The target is the C-terminal domain-containing protein of the McjB family, a bacterial family named for its role in processing the lasso peptide microcin J25. The binder is a helical minibinder of 69 residues.

Target sequence: MDINKIRETATVFRNAIEVCAPSLGVIFKKFPSGACGEAVLLLGTYLIEQDLGEFQYMLGDYGARTDSNWSSHAWLQADNLVVDITADQFPEVNEKVVVQDYSKWHAKLNGKSLHIADYRILNTYTVSSLNGMYRKIIAVIKAQA

Starting design: MSPIEEVVELFEEYFKDEGFSEEVIARVVSRFRELAIEFYAEFGPSAVLELPENPKNLEEFYDHRALYK

Predicted structure:
Amino acid sequence: MDINKIRETATVFRNAIEVCAPSLGVIFKKFPSGACGEAVLLLGTYLIEQDLGEFQYMLGDYGARTDSNWSSHAWLQADNLVVDITADQFPEVNEKVVVQDYSKWHAKLNGKSLHIADYRILNTYTVSSLNGMYRKIIAVIKAQA
Amino acid sequence: MSPIEEVVELFEEYFKDEGFSEEVIARVVSRFRELAIEFYAEFGPSAVLELPENPKNLEEFYDHRALYK
């Protein structure tokens, strides 16, 4: 995997989301908060289309379920390489784009791999919704290229 | 009861059964309702009614759309 190209690509993608977030619906209203799963699916699909690799959709717990501060969190992972463009919603993370081998912070969330991060394999309604968002994000990337 | 409130009740019962705090339940239920409203507006009542009919489909919905902070 080309880690530097992945970081560059994830950075471009995060910036494009920030530009068009008002048009992406309720999920992105408070981006990066509330958008980790959709960001994982959208970026994961983009990385596949750029021939930069296939990443797993990881899902973990920030805090205990009995804790009022509990949150689920999703990110991309291939082997030990973590890619996360929404972790700065949490106080411990200052980076808008995390591309890191053996991330200690993510290890604490006890993540499980659910499936490949490719929204095109999901149900018809989810694919339709995410494809609309994807096209808007890609249009911003192309306009800024 | 509206199709949205039927799905919201199923979602809420899941979180209660899983032992989440009242504060978390209130937060995630509110967010789930917003997503269900948007889903209903985009795809209509038939799509929303399909979500609660299959526990697997409801679980997928929770994992991808509704469990985020």

The site includes a target loop bearing Arg65, Ser68 and Trp70, a strand surface around Tyr57 and His115, and helical patches around Val26 and Tyr125. Structures and outcomes alike are computed, so a prediction rather than an assay settles every comparison. Each mutant is made from the best design so far, the incumbent, and judged against it.

## Mutant 1: E18R

E18R reverses the charge of binder Glu18, a helix 1 residue that forms a salt bridge with target Arg65. Predicted binding is essentially unchanged, and the starting design stays. Arg18 finds no lasting partner, and hydrogen bonds to target Tyr125 and His115 also lapse. The salt bridge appears dispensable here.

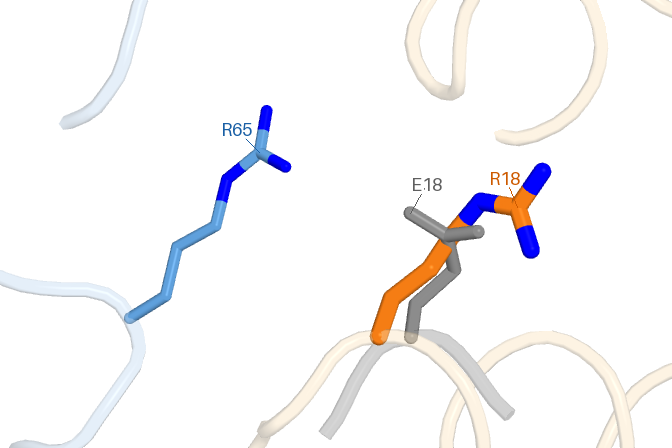
E18R beside target Arg65, with the old side chain gray, the new one orange and target residues blue. The close-ups each come from a single predicted structure, whose polar contacts are dashed; only those that persist from model to model count as bonds in the text.

## Mutant 2: R31L and A47W

Binder Arg31, in helix 2, lies against target Gly34 and hydrogen-bonds to its backbone, while Ala47, in helix 3, rests on target Tyr125. The mutant is strongly disfavored by the calculation, and no reliable complex emerges. Leucine cannot supply the side-chain hydrogen bond and tryptophan may be too bulky, so either could be responsible.

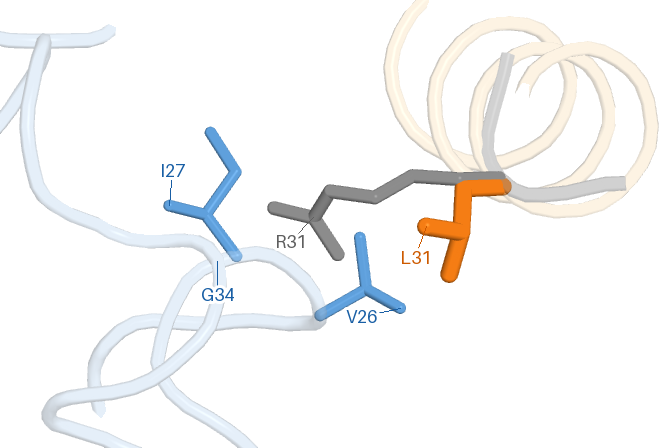
R31L overlaid on the incumbent's pose, near target Val26, Ile27 and Gly34.

## Mutant 3: A47P

A47P changes only the binder alanine that meets target Tyr125. Predicted affinity decreases sharply, and the binder's placement becomes uncertain. Proline lacks the amide hydrogen that a helix uses and probably distorts helix 3. A small, helix-friendly residue seems to suit this spot.

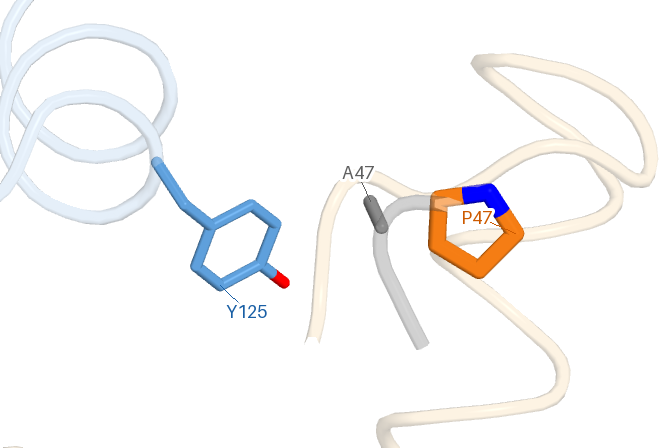
A47P beside target Tyr125.

## Mutant 4: R27E

From helix 2, binder Arg27 hydrogen-bonds to the backbone of target Ser68 and Trp70. With glutamate there, the design is predicted to bind far worse and has no convincing pose. Arginine can donate to several backbone carbonyls and a carboxylate to none, so the binder likely loses an anchor on this loop.

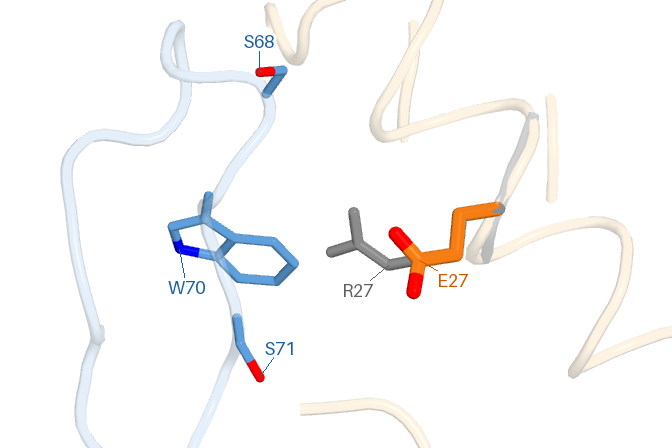
R27E overlaid on the incumbent's pose, near target Ser68, Trp70 and Ser71.

## Mutant 5: N57V and K69I

Binder Asn57, in helix 4, has no stable target contact. The terminal Lys69 touches target Ser71 and shares a backbone hydrogen bond with target Gly34. Predicted binding is improved, and this mutant becomes the incumbent.

Val57 lies against target Asn123, while Ile69 meets target Trp70 and Ser71 and bonds to the latter through its backbone. Binder Glu42, Arg65 and Leu67 gain contacts with target Ser129, Ile27 and Ser72, respectively. Added nonpolar packing and a better seated tail may both contribute.

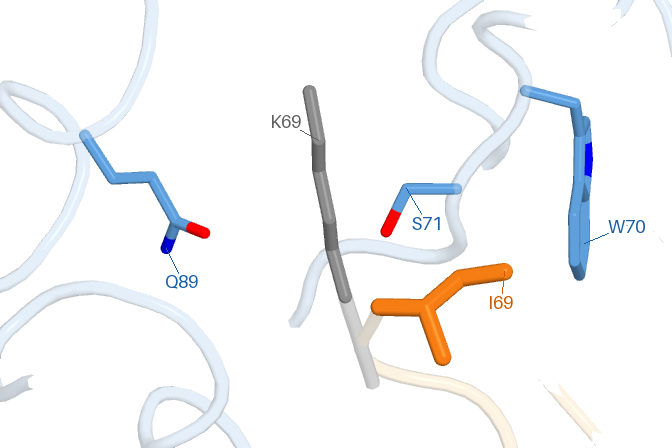
K69I among target Trp70, Ser71 and Gln89.

## Mutant 6: I69K

I69K returns lysine to the binder's last position, where isoleucine contacts target Trp70 and Ser71, and leaves Val57 in place. The calculation heavily disfavors it and gives no dependable pose. Ile69 therefore matters alongside Val57, plausibly by covering the tryptophan ring. The contacts do not explain why the drop is so large, since the starting design also has Lys69.

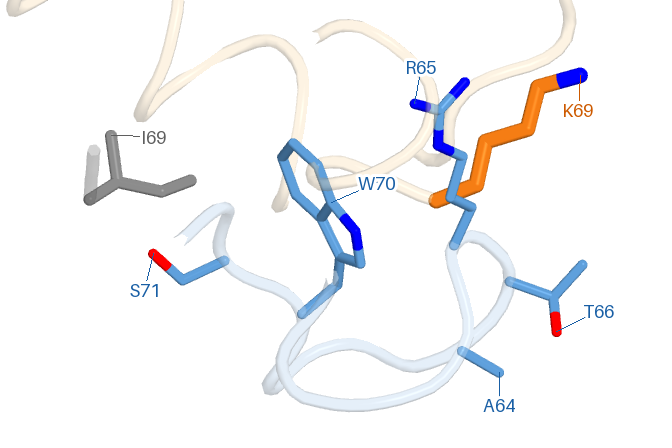
I69K overlaid on the incumbent's pose, near target Arg65, Trp70 and Ser71.

## Mutant 7: E60Q

Binder Glu60, in helix 4, touches target Leu122 and hydrogen-bonds to both the backbone and side chain of target Asn123. The glutamine version is expected to be a weaker binder. Gln60 shifts to target Thr126, and several other contacts go, including binder Val57 on target Asn123. A carboxylate, with two accepting oxygens, probably holds that loop better than an amide.

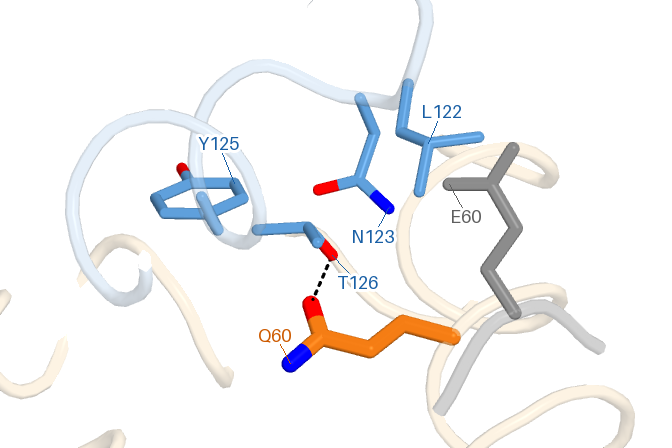
E60Q with target Leu122, Asn123, Tyr125 and Thr126.

## Mutant 8: S21L and E60V

Binder Ser21, in the loop after helix 1, only grazes target Arg65, Thr66 and Ser68, while Glu60 holds target Leu122 and Asn123. Predicted binding is greatly reduced, with no well-defined complex. Valine cannot reproduce the glutamate's hydrogen bonds, though leucine may also disturb the binder's loop.

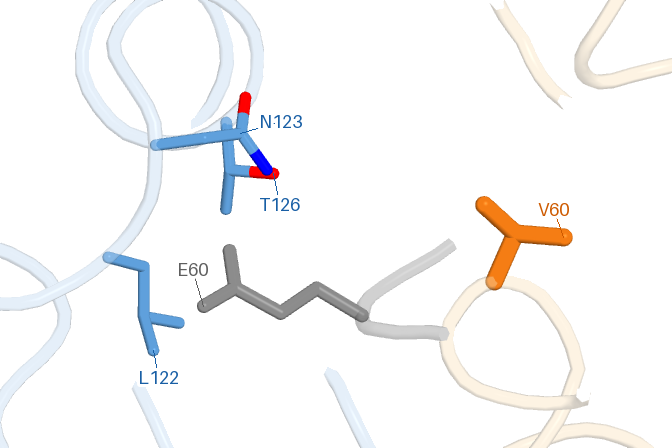
E60V overlaid on the incumbent's pose, near target Leu122, Asn123 and Thr126.

## Mutant 9: F20W and H64Q

Binder Phe20, a loop residue, lies on target Arg65 and Trp70. Binder His64, in helix 4, nestles among target Leu41, Tyr57, His115 and Leu122, hydrogen-bonding to His115. The pair is predicted to bind much worse, and its docking is unresolved. Tryptophan may crowd the target loop, or glutamine may fill the pocket less well than a flat ring.

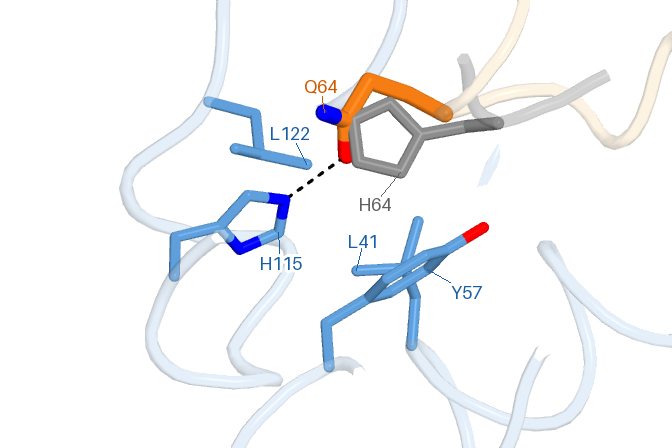
H64Q among target Leu41, Tyr57, His115 and Leu122.

## Mutant 10: F20Y and Y68H

F20Y adds a hydroxyl to the binder ring facing target Arg65 and Trp70. Y68H shrinks a tail residue that hydrogen-bonds to target Tyr57 and touches target Gly34, Cys36, Gly37, Leu59 and Ser72 through Ala74. This mutant is favored by the calculation, and both substitutions carry forward.

Tyr20 keeps its packing and adds a hydrogen bond to target Arg65. His68 covers less surface but retains the bond to target Tyr57 and gains one to the backbone of target Ser72. The extra polar pairing may explain the gain, but neither substitution is tested alone.

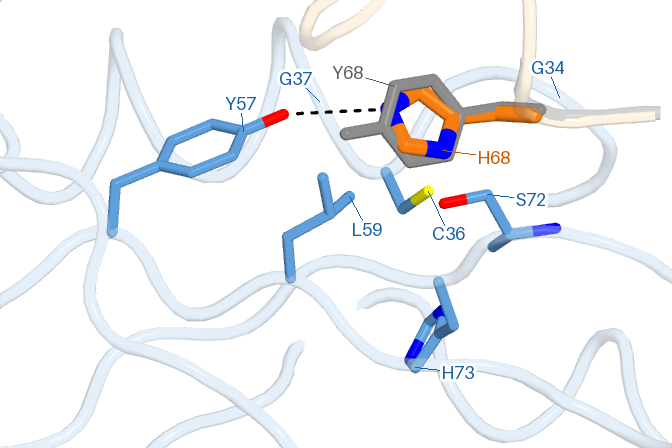
Y68H among target residues including Cys36, Tyr57, Ser72 and His73.

## Mutant 11: L51I

Binder Leu51, in helix 3, makes no persistent contact with the target. On swapping it for isoleucine, predicted affinity increases, giving a new incumbent. Ile51 also stays clear of the target, but binder Lys56 now touches target Leu122 and Asn123 and bonds to the backbone of target Ile121. The effect is presumably indirect, perhaps through repositioning of helix 4.

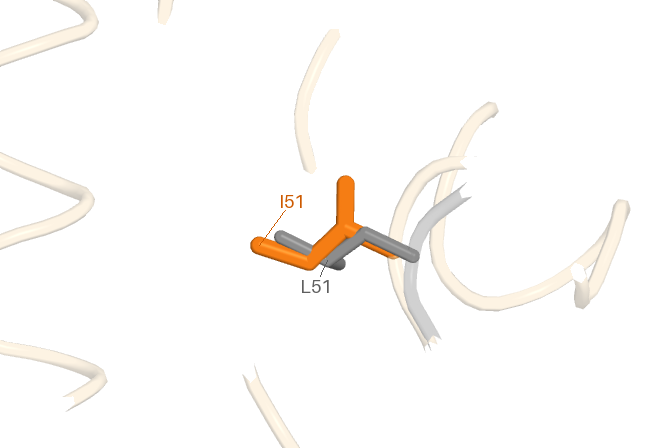
L51I, with no target residue close enough to be drawn.

## Mutant 12: R31E and H64L

Binder Arg31 bonds to the backbone of target Gly34, and binder His64 bonds to target His115 while contacting Leu41, Tyr57 and Leu122. The mutant is expected to be a far weaker binder and yields no trustworthy pose. Neither new side chain can donate a hydrogen bond. This fits the earlier results at both positions, although those substitutions also came in pairs.

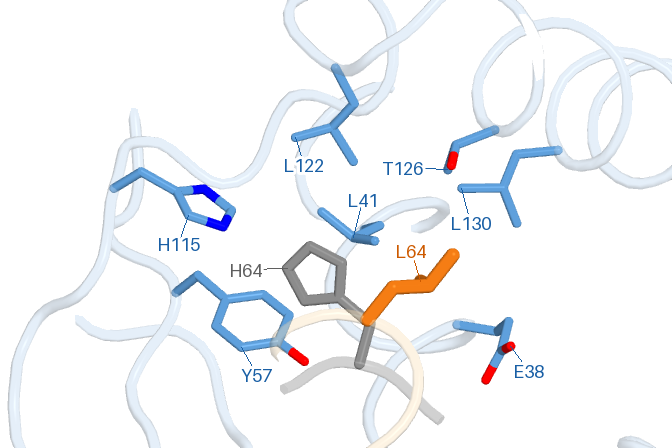
H64L among target residues including Leu41, Tyr57, His115 and Leu122.

## Mutant 13: E18Q and R27V

Binder Glu18 holds target Arg65 by a salt bridge and a backbone hydrogen bond, and binder Arg27 bonds to the backbone of target Ser68. Predicted affinity falls steeply. Gln18 merely brushes its partner, Val27 loses touch with the target, and binder Glu42 releases target Ser129. Since E18R was tolerated and R27E was not, losing Arg27 is the likelier cause.

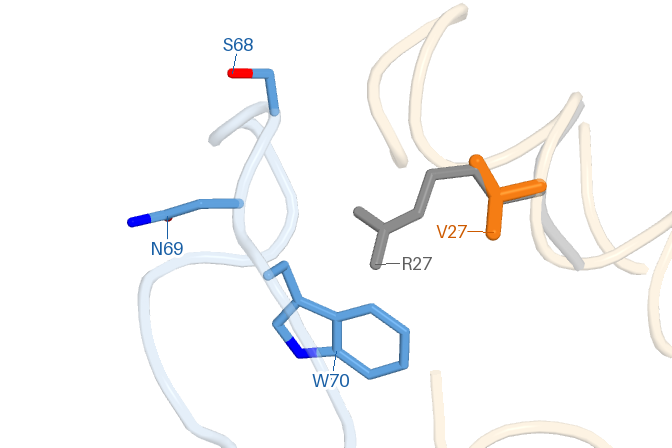
R27V near target Ser68, Asn69 and Trp70.

## Mutant 14: R27K and E38I

R27K keeps the charge of the binder arginine bonded to target Ser68. E38I replaces a helix 2 glutamate that touches target Val26 and bonds to its backbone. The calculation disfavors the combination by a wide margin.

Lys27 scarcely reaches target Ser68, and Ile38 packs against target Val26 and Ile27 without the hydrogen bond. Contacts with target Gly34, Ile121 and Ser129 also slip. Positive charge and nonpolar packing seem poor substitutes for the two backbone bonds, though their shares cannot be separated.

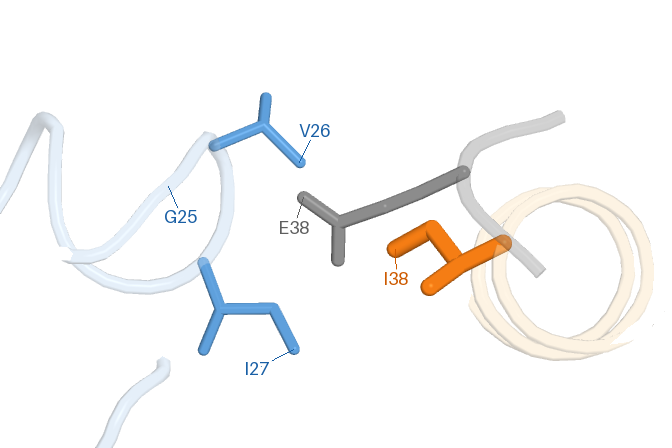
E38I beside target Gly25, Val26 and Ile27.

## Mutant 15: S21A

S21A removes the hydroxyl from binder Ser21, whose backbone pairs with that of target Arg65. Predicted binding is reduced. Ala21 keeps the pairing and adds contact with target Thr66, so local contacts do not explain the result. Farther off, the tail's bonds to target Ser72 rearrange and contacts with target Ile27 and Ser129 are lost. Serine may help shape the binder's loop.

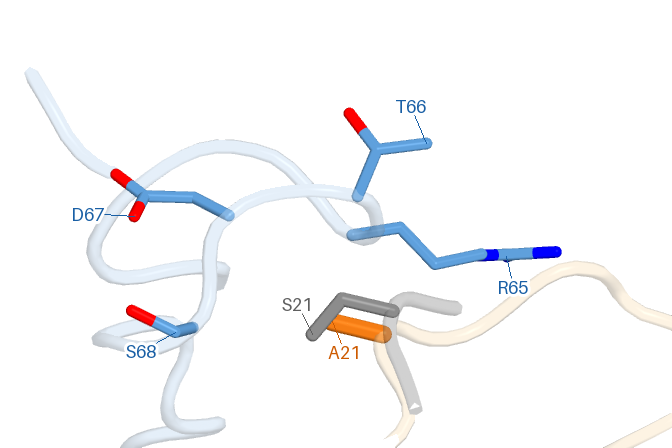
S21A beside target Arg65, Thr66, Asp67 and Ser68.

## Mutant 16: E42Q and E60Y

Binder Glu42, in helix 2, hydrogen-bonds to target Ser129, while Glu60 touches target Leu122 and bonds to Asn123 and Thr126. This mutant is predicted to bind worse. Gln42 preserves its bond, but Tyr60 leaves the loop, resting on target Thr126 and bonding to target Glu38. Binder Lys56 also loses its packing on that loop. As with E60Q, giving up the grip on Asn123 is the probable cost.

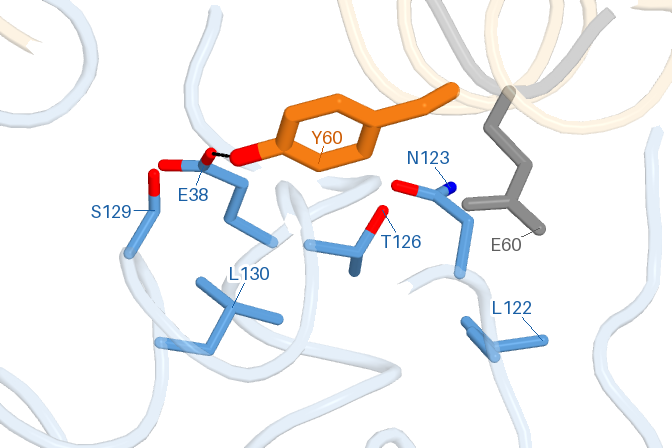
E60Y among target residues including Glu38, Leu122, Asn123 and Thr126.

## Mutant 17: Y20D and L35V

Binder Tyr20 lies on target Arg65 and Trp70 and bonds to the arginine, and binder Leu35, in helix 2, meets target Ile27. Predicted affinity decreases. Asp20 forms a salt bridge with target Arg65 but no longer covers Trp70, while Val35 only skims target Val26 and Ile27. The new charge pair apparently fails to offset the packing lost at one or both positions.

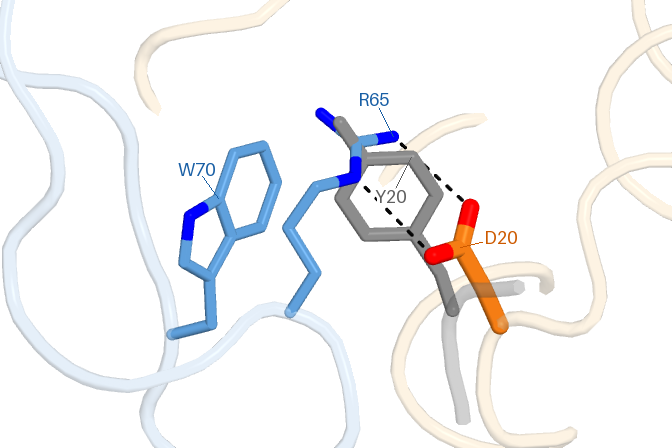
Y20D beside target Arg65 and Trp70.

## Mutant 18: L35V and D63I

L35V again shortens the binder side chain on target Ile27. D63I replaces a helix 4 aspartate that touches target Leu59 and Leu114 and bonds through its backbone to target Tyr57. The design is expected to be a stronger binder, and it takes over as the incumbent.

Ile63 keeps the backbone bond and packs against target Tyr57 and Leu114. Binder Leu67 picks up target Leu59 and Ser72, and binder Arg65 bonds to target Ser129, while some contacts around target Leu122 fade. This nonpolar patch plausibly suits isoleucine better than aspartate, although D63I is not isolated. Val35 again makes little contact, and its being tolerated here points to Y20D as the previous mutant's liability.

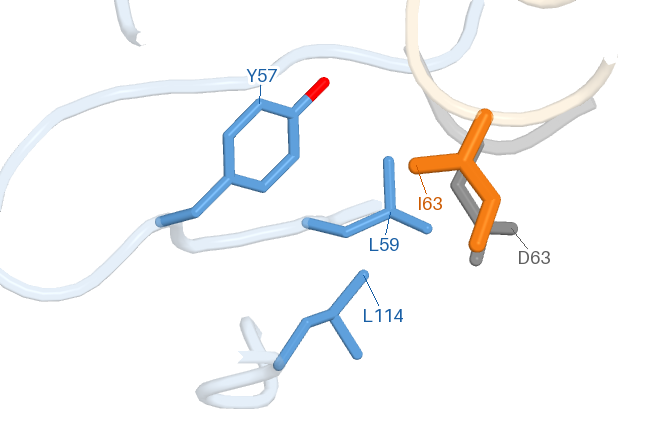
D63I against target Tyr57, Leu59 and Leu114.

## Mutant 19: E23Q and R65E

Binder Glu23, in helix 2, touches target Ser68. Binder Arg65, in helix 4, lies on target Ile27 and hydrogen-bonds to target Ser129. Predicted binding is severely reduced. Gln23 keeps its contact, but Glu65 loses both partners and sits near the like-charged target Glu38. Binder Phe15 and Glu42 also leave target Trp70 and Ser129, respectively. Repulsion makes R65E the likelier cause.

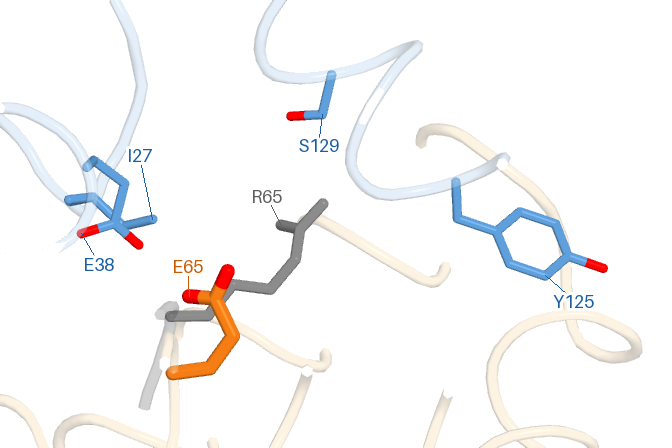
R65E among target Ile27, Glu38, Tyr125 and Ser129.

## The resulting design

Mutant 18 is the best design overall, carrying F20Y, L35V, L51I, N57V, D63I, Y68H and K69I. It is predicted to bind far better than the starting design, with a confidently modelled interface.

Final sequence: MSPIEEVVELFEEYFKDEGYSEEVIARVVSRFREVAIEFYAEFGPSAVLEIPENPKVLEEFYIHRALHI

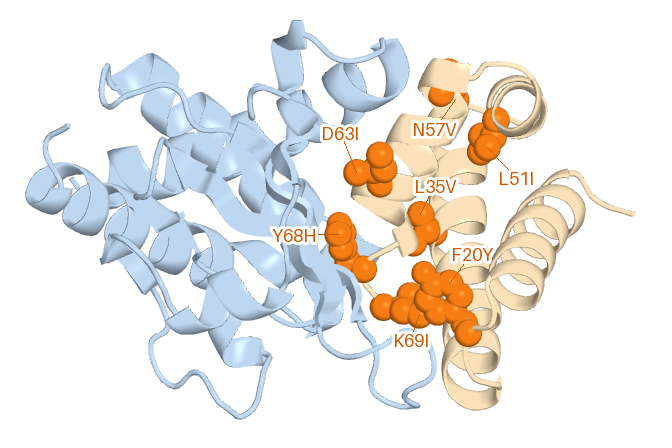
The final complex, with the target pale blue, the binder pale orange and side chains that differ from the start as orange spheres.

## What the target wants

The predictions favor hydrogen bonds to exposed target backbone. The clearest cases are binder Arg27, at the loop bearing target Ser68, and binder Glu60, at target Asn123. Binder Arg31 at target Gly34, Glu38 at target Val26 and His64 at target His115 also look worth keeping, though they were changed only in pairs.

Nonpolar packing is favored around target Trp70, supplied by an aromatic ring at binder position 20 and isoleucine at 69. The best design also sets Ile63 against target Tyr57 and Leu114, and His68 between target Tyr57 and Ser72. Alanine at binder position 47 and serine at 21 are preferred over the alternatives tried, and isoleucine at 51 helps without touching the target.

The calculations argue against proline at binder position 47, lysine at 69 alongside Val57, and an acid at 27 or probably at 65, close to target Glu38. Salt bridges to target Arg65 appear to be worth little, and the predictions give no reason to trade away packing on Trp70 for one.